# Editing a minibinder against a transcriptional repressor

The target is a transcriptional repressor from Eubacteriales, possibly just one domain of it: MADEMLKAKELKTTCRREAILTVLRTAQKPLTAEEVYLAVLPNMHMSVSTAYRTLATLFEKEIVMKEVGQDGKAYFRLNDHRHCHILRCTGCGEVIELSGCPIEPLEKQWAEKTGYQITGHRLELSGLCPKCAAKKDEKPDDK

The starting design is a 65-residue minibinder: SRLRDEAIRDLRVLRERYANSPELADRLFLREFERNLRKALRTGSEKGFDELVRDYEMFMRMKAQ

The two are predicted to dock like this:
């Protein structure tokens, strides 16, 4: 009984997320929170607080992006770069893009274990490029 | 309680800023916030007050800078 109620609650949360993501995907343009809420209602009943809370969660997870329009309102869109992995040099700030996704197999394991639909992740590495690493190896003690 | 007093202050800000907002979603959020605060006050629910304070912070972040 209690486990089935918890699973039903989790399924509702997943459906709400998918409904909002579908609206954003279909719109092909950024939408305000009000526009998202109104566009979801024909297909999925939810309160305005639920819609805002769901958007906030998606934004915190970087699944959606928020931008302020010229009218001062917040606009939301899908984040198109969820598989972009970068390596940043802490010495000079140079950035390179890493190819491939080493985390995807782990995401499959977690999705199966938890029942979640995993829609993205974030990976950023920091270090020293070869030029900056060579500078660090130069010793100030040469006399 | 601290959370109760904070939620009450949050409601005052929402009323001042959004009761007459041209956006329907803002007015609906305010109405839902009011209803949930009245429920939390009737039940003495600290969980209810905590949720309201978090909803306020979320709403203000979502309304832009």
């Amino acid at each position: 009984m209690a486990d089935e109620m918890l699973k039903a609650k989790e399924l509702k949360t997943t459906c709400r997320r998918e409904a909002i993501l579908t609206v954003l995907r279909t719109a092909q343009k950024p939408l305000t929170a009000e526009e998202v809420y109104l566009a979801v209602l024909p297909n999925m009943h939810m309160s305005v607080s639920t819609a805002y809370r769901t958007l906030a969660t998606l934004f915190e997870k970087e699944i959606v992006m928020k931008e302020v329009g010229q009218d001062g309102k917040a606009y939301f869109r899908l984040n198109d770069h969820r598989h972009c992995h970068i390596l940043r040099c802490t010495g000079c700030g140079e950035v390179i893009e890493l190819s491939g996704c080493p985390i995807e197999p782990l995401e499959k394991q977690w999705a199966e274990k938890t029942g979640y639909q995993i829609t993205g992740h974030r990976l950023e590495l920091s270090g020293l490029c070869p030029k900056c690493a060579a500078k660090k190896d130069e010793k100030p003690d040469d006399k | 309680s601290r959370l109760r007093d904070e939620a009450i202050r949050d409601l005052r800000v929402l009323r001042e800023r959004y009761a007459n907002s041209p956006e329907l979603a803002d007015r609906l959020f305010l109405r839902e916030f009011e209803r949930n605060l009245r429920k939390a006050l009737r039940t003495g629910s600290e969980k209810g007050f905590d949720e309201l304070v978090r909803d306020y912070e979320m709403f203000m972040r979502m309304k832009a800078q």

The target site includes a helical stretch bearing Glu34, Tyr37 and Leu38, another running from Val48 to Glu60, and strands carrying Lys66, Val68, Lys73 and Phe76. The binder meets it mainly with helices 2 and 3. All structures and binding outcomes here come from computation, not measurement.

## Glu32 to Tyr

Changing the binder's Glu32 to Tyr is predicted to be highly deleterious. From helix 2, the glutamate hydrogen-bonds to both the side chain and the backbone of target Ser49. With tyrosine, the binder has no reliable placement. A bulky ring probably cannot reproduce the bonds of a carboxylate here, and the starting design stays.

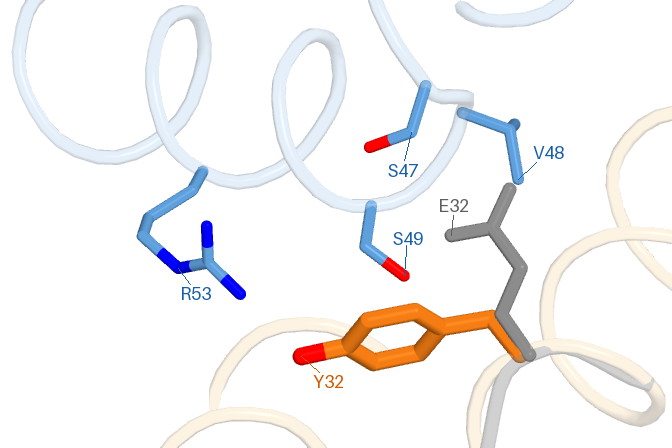
Glu32 to Tyr, overlaid on the earlier pose near target Ser47, Val48, Ser49 and Arg53, with the old side chain gray, the new one orange and target residues blue. Each close-up shows one of several predicted models, with close polar atoms joined by dashes; the text goes by what most predictions agree on, which may be fewer bonds.

## Glu23 to Asn and Leu24 to Gly

Changing Glu23 to Asn and Leu24 to Gly is predicted to be neutral. Binder Glu23, in a loop, forms a salt bridge with target Lys73 but lies near the like-charged Glu34. Asparagine sheds both charge interactions and still rests against Glu34, while glycine loses Leu24's backbone hydrogen bond to that residue. Relief of repulsion may offset the losses. Neither edit is kept.

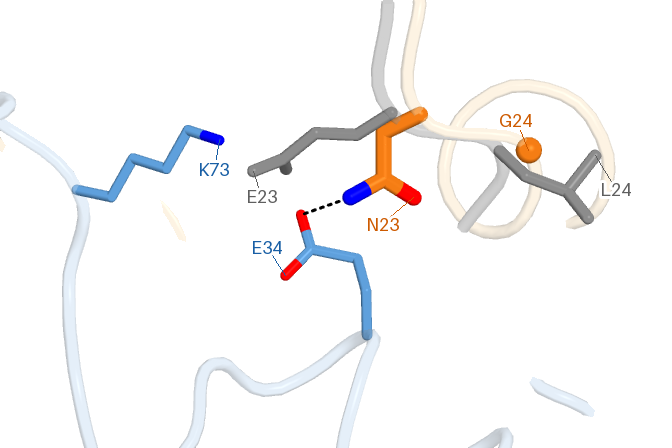
Glu23 to Asn and Leu24 to Gly, with target Glu34 and Lys73.

## Glu51 to Gln

With Gln in place of Glu51, the binder is predicted to bind more tightly. This helix 3 position has no consistent target contact as glutamate and only grazes target Arg53 as glutamine, so the contacts do not explain the gain. The variant becomes the best design so far.

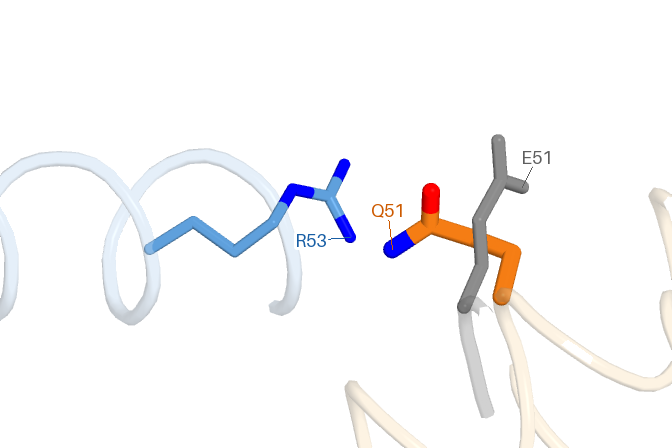
Glu51 to Gln, with target Arg53.

## Glu32 to Pro and Asp55 to Leu

Pairing Glu32 to Pro with Asp55 to Leu is predicted to be very harmful, and the complex is no longer modelled with confidence. The new side chains can form neither Glu32's hydrogen bonds to target Ser49 nor Asp55's salt bridge from helix 3 to target Arg53. Proline may also distort helix 2. Both edits are dropped.

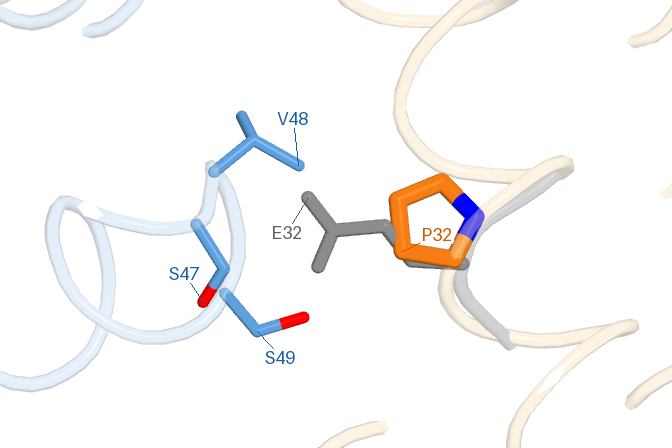
Glu32 to Pro, overlaid on the earlier pose near target Ser47, Val48 and Ser49.

## Glu32 to Leu and Asp55 to Leu

The variant with Leu replacing both Glu32 and Asp55 is predicted to bind far more weakly and is discarded. Again no dependable pose emerges. Leucine suits a helix, so proline's effect on the backbone is not needed for such a loss. Removing the polar partners of target Ser49 and Arg53 is a likelier shared cause.

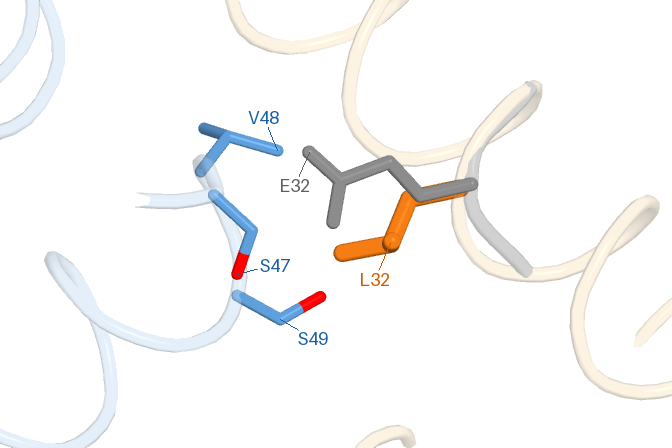
Glu32 to Leu, overlaid on the earlier pose near target Ser47, Val48 and Ser49.

## Glu23 to Gln and Glu32 to Asp

Glu23 to Gln together with Glu32 to Asp is predicted to be deleterious. Gln23 lies against target Lys73 without the salt bridge. Asp32 retains the negative charge but only skims target Ser47, Val48 and Ser49. Being one carbon shorter, it probably cannot reach far enough to hydrogen-bond. The pair is set aside.

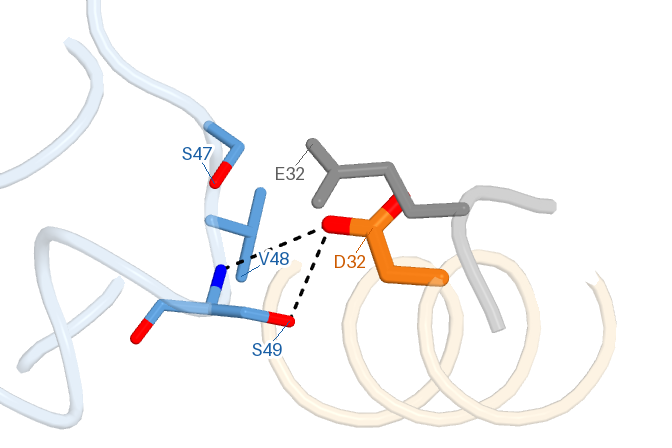
Glu32 to Asp, with target Ser47, Val48 and Ser49.

## Met62 to Gln and Gln65 to Arg

Changing Met62 to Gln and Gln65 to Arg is predicted to weaken binding severely, leaving the pose uncertain. Binder Met62, in helix 3, nestles against target Leu55, Ala56 and Phe76, whereas the terminal Gln65 merely brushes target Val68. A polar amide in that hydrophobic patch is the likelier culprit, though the edits are not separated. Neither is kept.

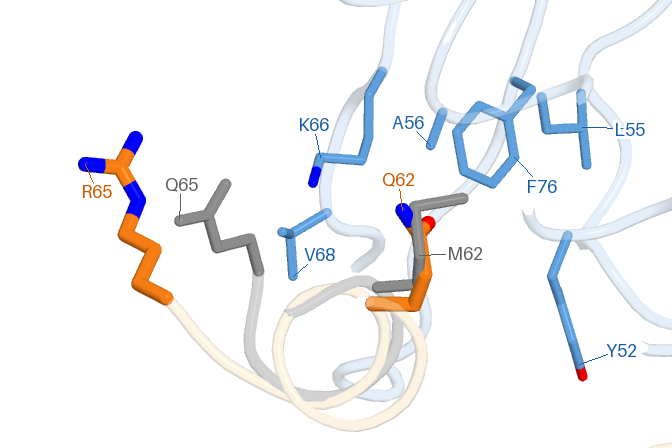
Met62 to Gln and Gln65 to Arg, overlaid on the earlier pose near target Tyr52, Leu55, Ala56, Lys66, Val68 and Phe76.

## Leu24 to Arg and Phe29 to Lys

With Leu24 changed to Arg and Phe29 to Lys, the binder is predicted to bind more weakly. Before the edits, Leu24's backbone bonds to target Glu34, and Phe29 covers target Val48, Ser49 and Tyr52. Afterward, no placement is convincing. Charged side chains may fit poorly on this largely nonpolar face of helix 2, and the variant is dropped.

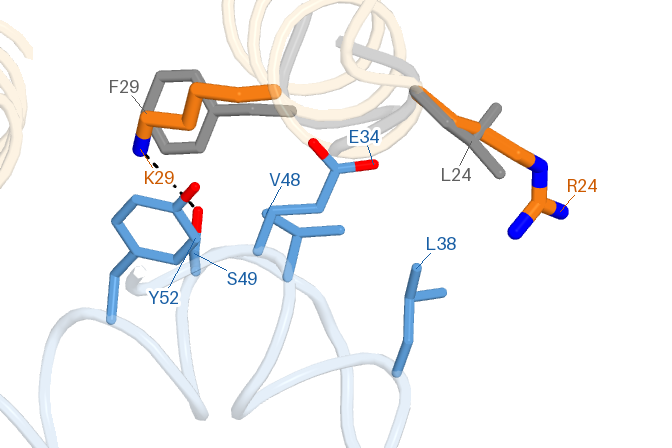
Leu24 to Arg and Phe29 to Lys, with target Glu34, Leu38, Val48, Ser49 and Tyr52.

## Glu23 to Arg and Gln65 to Trp

The combination of Glu23 to Arg and Gln65 to Trp is predicted to be harmful. Reversing the charge at 23 turns a salt bridge with target Lys73 into a likely repulsion, while Trp65 only grazes target Val68 and Gly72. Binder Leu24 also loses its bond to target Glu34, and Met62 its packing against target Leu55 and Ala56. Neither edit goes forward.

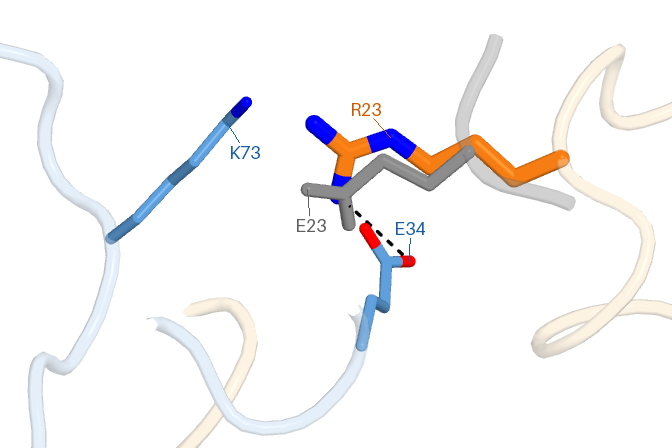
Glu23 to Arg, with target Glu34 and Lys73.

## Glu32 to Asn

On its own, Glu32 to Asn is predicted to be strongly deleterious and is rejected. The binder, previously hydrogen-bonded to target Ser49, has no trustworthy pose. Asparagine is polar but shorter and uncharged, which suggests that this position needs glutamate's reach and charge together.

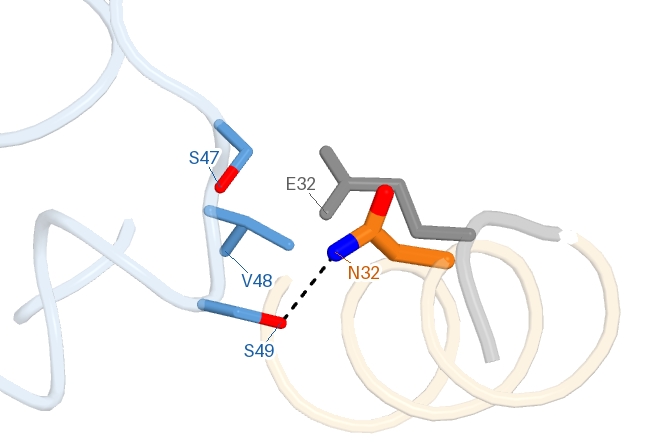
Glu32 to Asn, overlaid on the earlier pose near target Ser47, Val48 and Ser49.

## Leu24 to Ile and Met58 to Asn

Changing Leu24 to Ile and Met58 to Asn gives a variant predicted to bind much more tightly. Ile24 preserves the backbone bond to target Glu34. In helix 3, Met58 lies against target Tyr52 and Arg53, whereas the smaller Asn58 meets target Ala56.

Binder Ala25 gains a backbone hydrogen bond to target Glu34, and Asp55 now rests on target Ser49. The helices may be seating more snugly, though neither edit can be credited alone. This is now the best design so far.

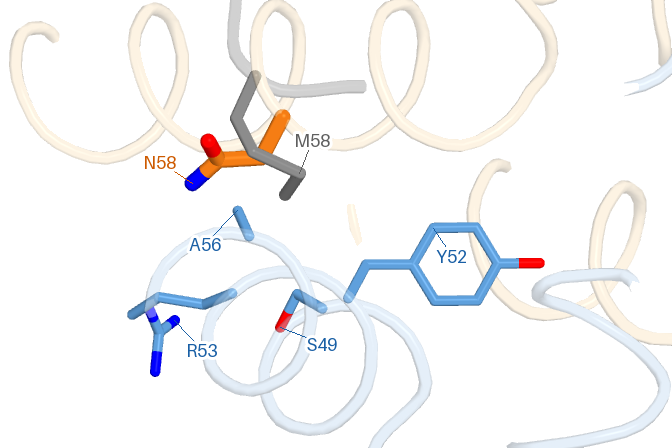
Met58 to Asn, with target Ser49, Tyr52, Arg53 and Ala56.

## Glu23 to Pro and Ala64 to Asp

Weaker binding is predicted when Glu23 becomes Pro and Ala64 becomes Asp. Proline gives up the salt bridge to target Lys73 and hardly reaches Glu34. In the binder's tail, Ala64 brushes target Val68, Gly72 and Ala74; aspartate brushes Lys66, Gly72 and Ala74 without forming a salt bridge. Little seems to offset the losses, and both edits are dropped.

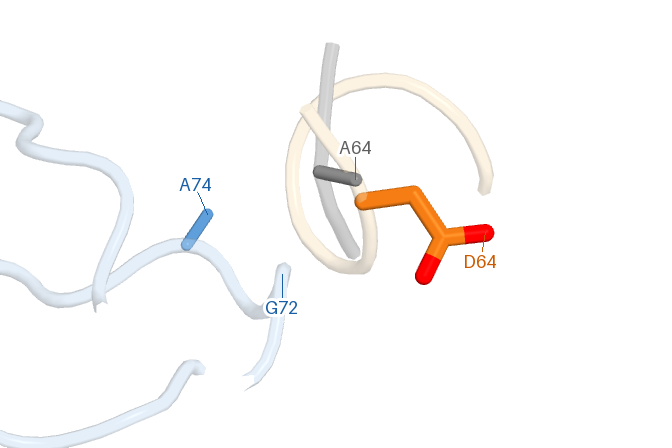
Ala64 to Asp, with target Gly72 and Ala74.

## Ile24 to Val and Asp55 to Glu

Ile24 to Val with Asp55 to Glu is predicted to be harmless, but no improvement. Val24 keeps the backbone bond to target Glu34 and adds packing against Leu38. Glu55 stays on target Ser49 but loses the salt bridge to Arg53. Binder Met62 gains contact with target Ala33, and Lys63 a backbone bond to target Lys66. These changes may cancel, and the best design so far stands.

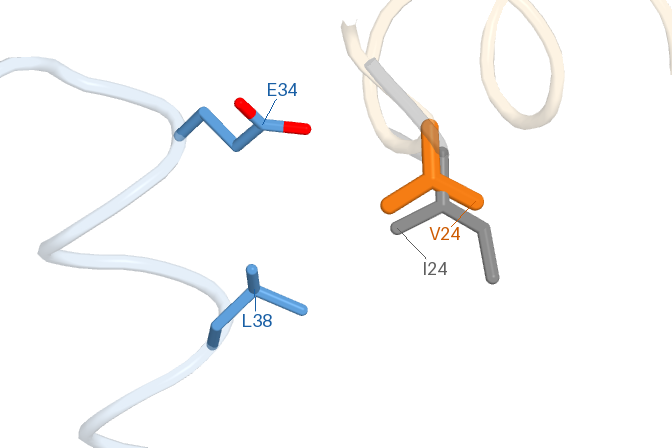
Ile24 to Val, with target Glu34 and Leu38.

## Glu23 to Asp and Glu32 to Asp

Shortening both Glu23 and Glu32 to Asp is predicted to be deleterious. Asp23 loses the salt bridge to target Lys73 yet remains near the like-charged Glu34. Asp32 forfeits hydrogen bonds to target Ser47 and Ser49, and binder Ala25 loses its bond to target Glu34. Charge without reach appears insufficient, and the glutamates stay.

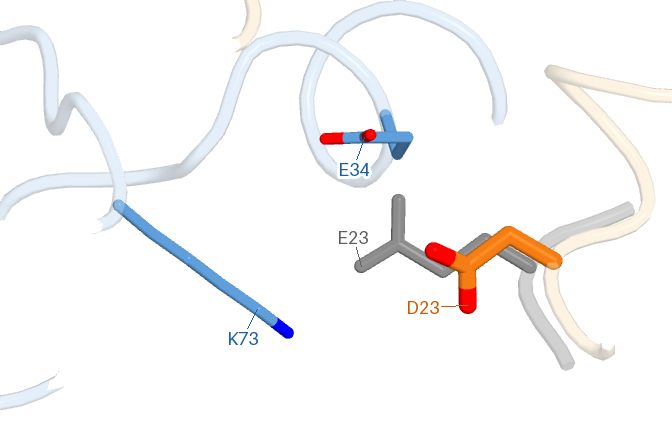
Glu23 to Asp, with target Glu34 and Lys73.

## Phe29 to Ile and Asn58 to Leu

A variant changing Phe29 to Ile and Asn58 to Leu is predicted to bind far more weakly. Ile29 touches target Val48 but, unlike the larger ring, misses Ser49. Leu58 meets target Arg53 instead of Ala56. Binder Asp55 also leaves target Ser49, and Arg61 loses its salt bridge to target Glu60, suggesting that helix 3 shifts. Neither edit is kept.

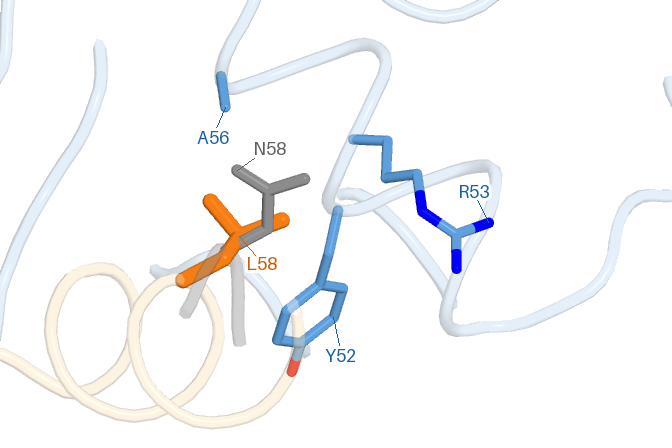
Asn58 to Leu, with target Tyr52, Arg53 and Ala56.

## Asp55 to Asn and Arg61 to Gln

Changing Asp55 to Asn and Arg61 to Gln is predicted to be beneficial. Their salt bridges to target Arg53 and Glu60 both disappear, but Asn55 still rests on target Ser49. Gln61 retains a backbone hydrogen bond to target Lys66 and now packs against target Phe59.

Binder Met62 gains contact with target Ala33, Lys63 a backbone bond to target Lys66, and Ala64 packing against target Val68, although Glu32 loses its bond to target Ser47. A closer fit at the binder's tail may outweigh the lost charge pairs. The variant becomes the best design so far.

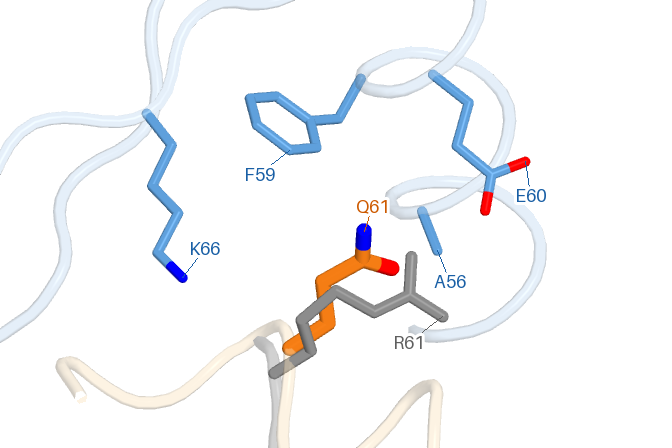
Arg61 to Gln, with target Ala56, Phe59, Glu60 and Lys66.

## Ala25 to Arg and Lys63 to Asp

Ala25 to Arg combined with Lys63 to Asp is predicted to be very harmful, and the binder's position becomes uncertain. Ala25 sits against target Glu34 and bonds to it through the backbone, so there may be no room for arginine. Reversing the charge at 63 could also disturb the backbone bond to target Lys66. Both edits are discarded.

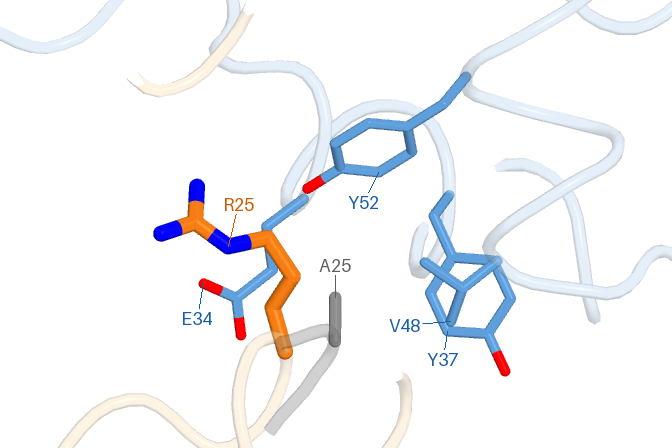
Ala25 to Arg, with target Glu34, Tyr37, Val48 and Tyr52.

## Met62 to Ile

With Ile replacing Met62, the binder is predicted to bind more weakly. Isoleucine still contacts target Ala33, Tyr52, Ala56 and Phe76 but no longer Leu55, and binder Lys63 loses its bond to target Lys66. The shorter, branched side chain probably fills the patch less well than flexible methionine, which stays.

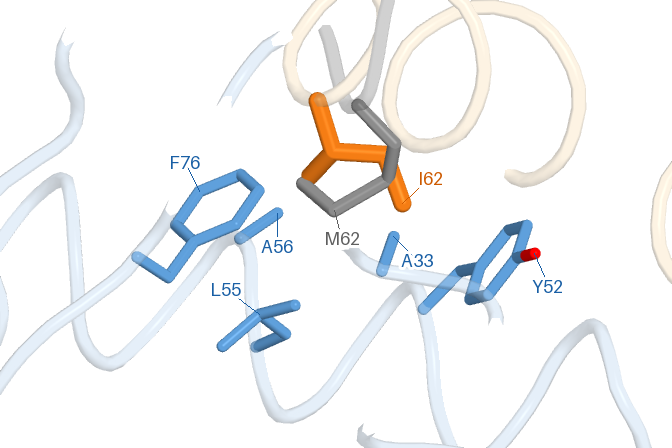
Met62 to Ile, with target Ala33, Tyr52, Leu55, Ala56 and Phe76.

## The final design

The best design overall carries Leu24 to Ile, Glu51 to Gln, Asp55 to Asn, Met58 to Asn and Arg61 to Gln. Its interface is confidently modelled, and it is predicted to bind far more tightly than the start.

Its sequence is: SRLRDEAIRDLRVLRERYANSPEIADRLFLREFERNLRKALRTGSEKGFDQLVRNYENFMQMKAQ

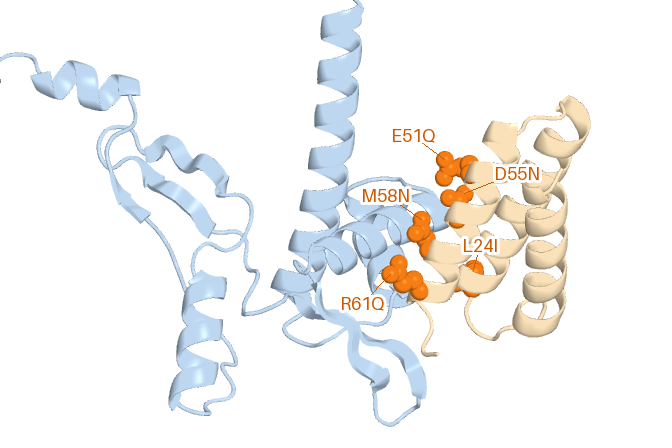
The final complex, with the target pale blue, the binder pale orange and side chains that differ from the start as orange spheres.

## What this target wants from a binder

The predictions favor glutamate at binder position 32, reaching target Ser49, and methionine at 62, filling the patch formed by target Ala33, Tyr52, Leu55, Ala56 and Phe76. Both fare worse when replaced alone. Binder Leu28 and Phe59 pack against target Tyr37 and Tyr52, respectively, though neither is varied.

Evidence from paired edits is less direct. It favors Ile or Val at binder position 24 and a small residue at 25, where the backbone bonds to target Glu34, along with an aromatic ring at 29 over target Val48 and Ser49. Along helix 3, the predictions favor neutral amides at 55, 58 and 61, as does the single edit at 51, so the salt bridges to target Arg53 and Glu60 appear dispensable.

The predictions argue against shorter, nonpolar or aromatic replacements at 32 and a branched side chain at 62. More tentatively, they disfavor a polar residue at 62, Leu at 58, positive charges at 23, 24, 25 and 29, and Asp in the tail at 63 or 64.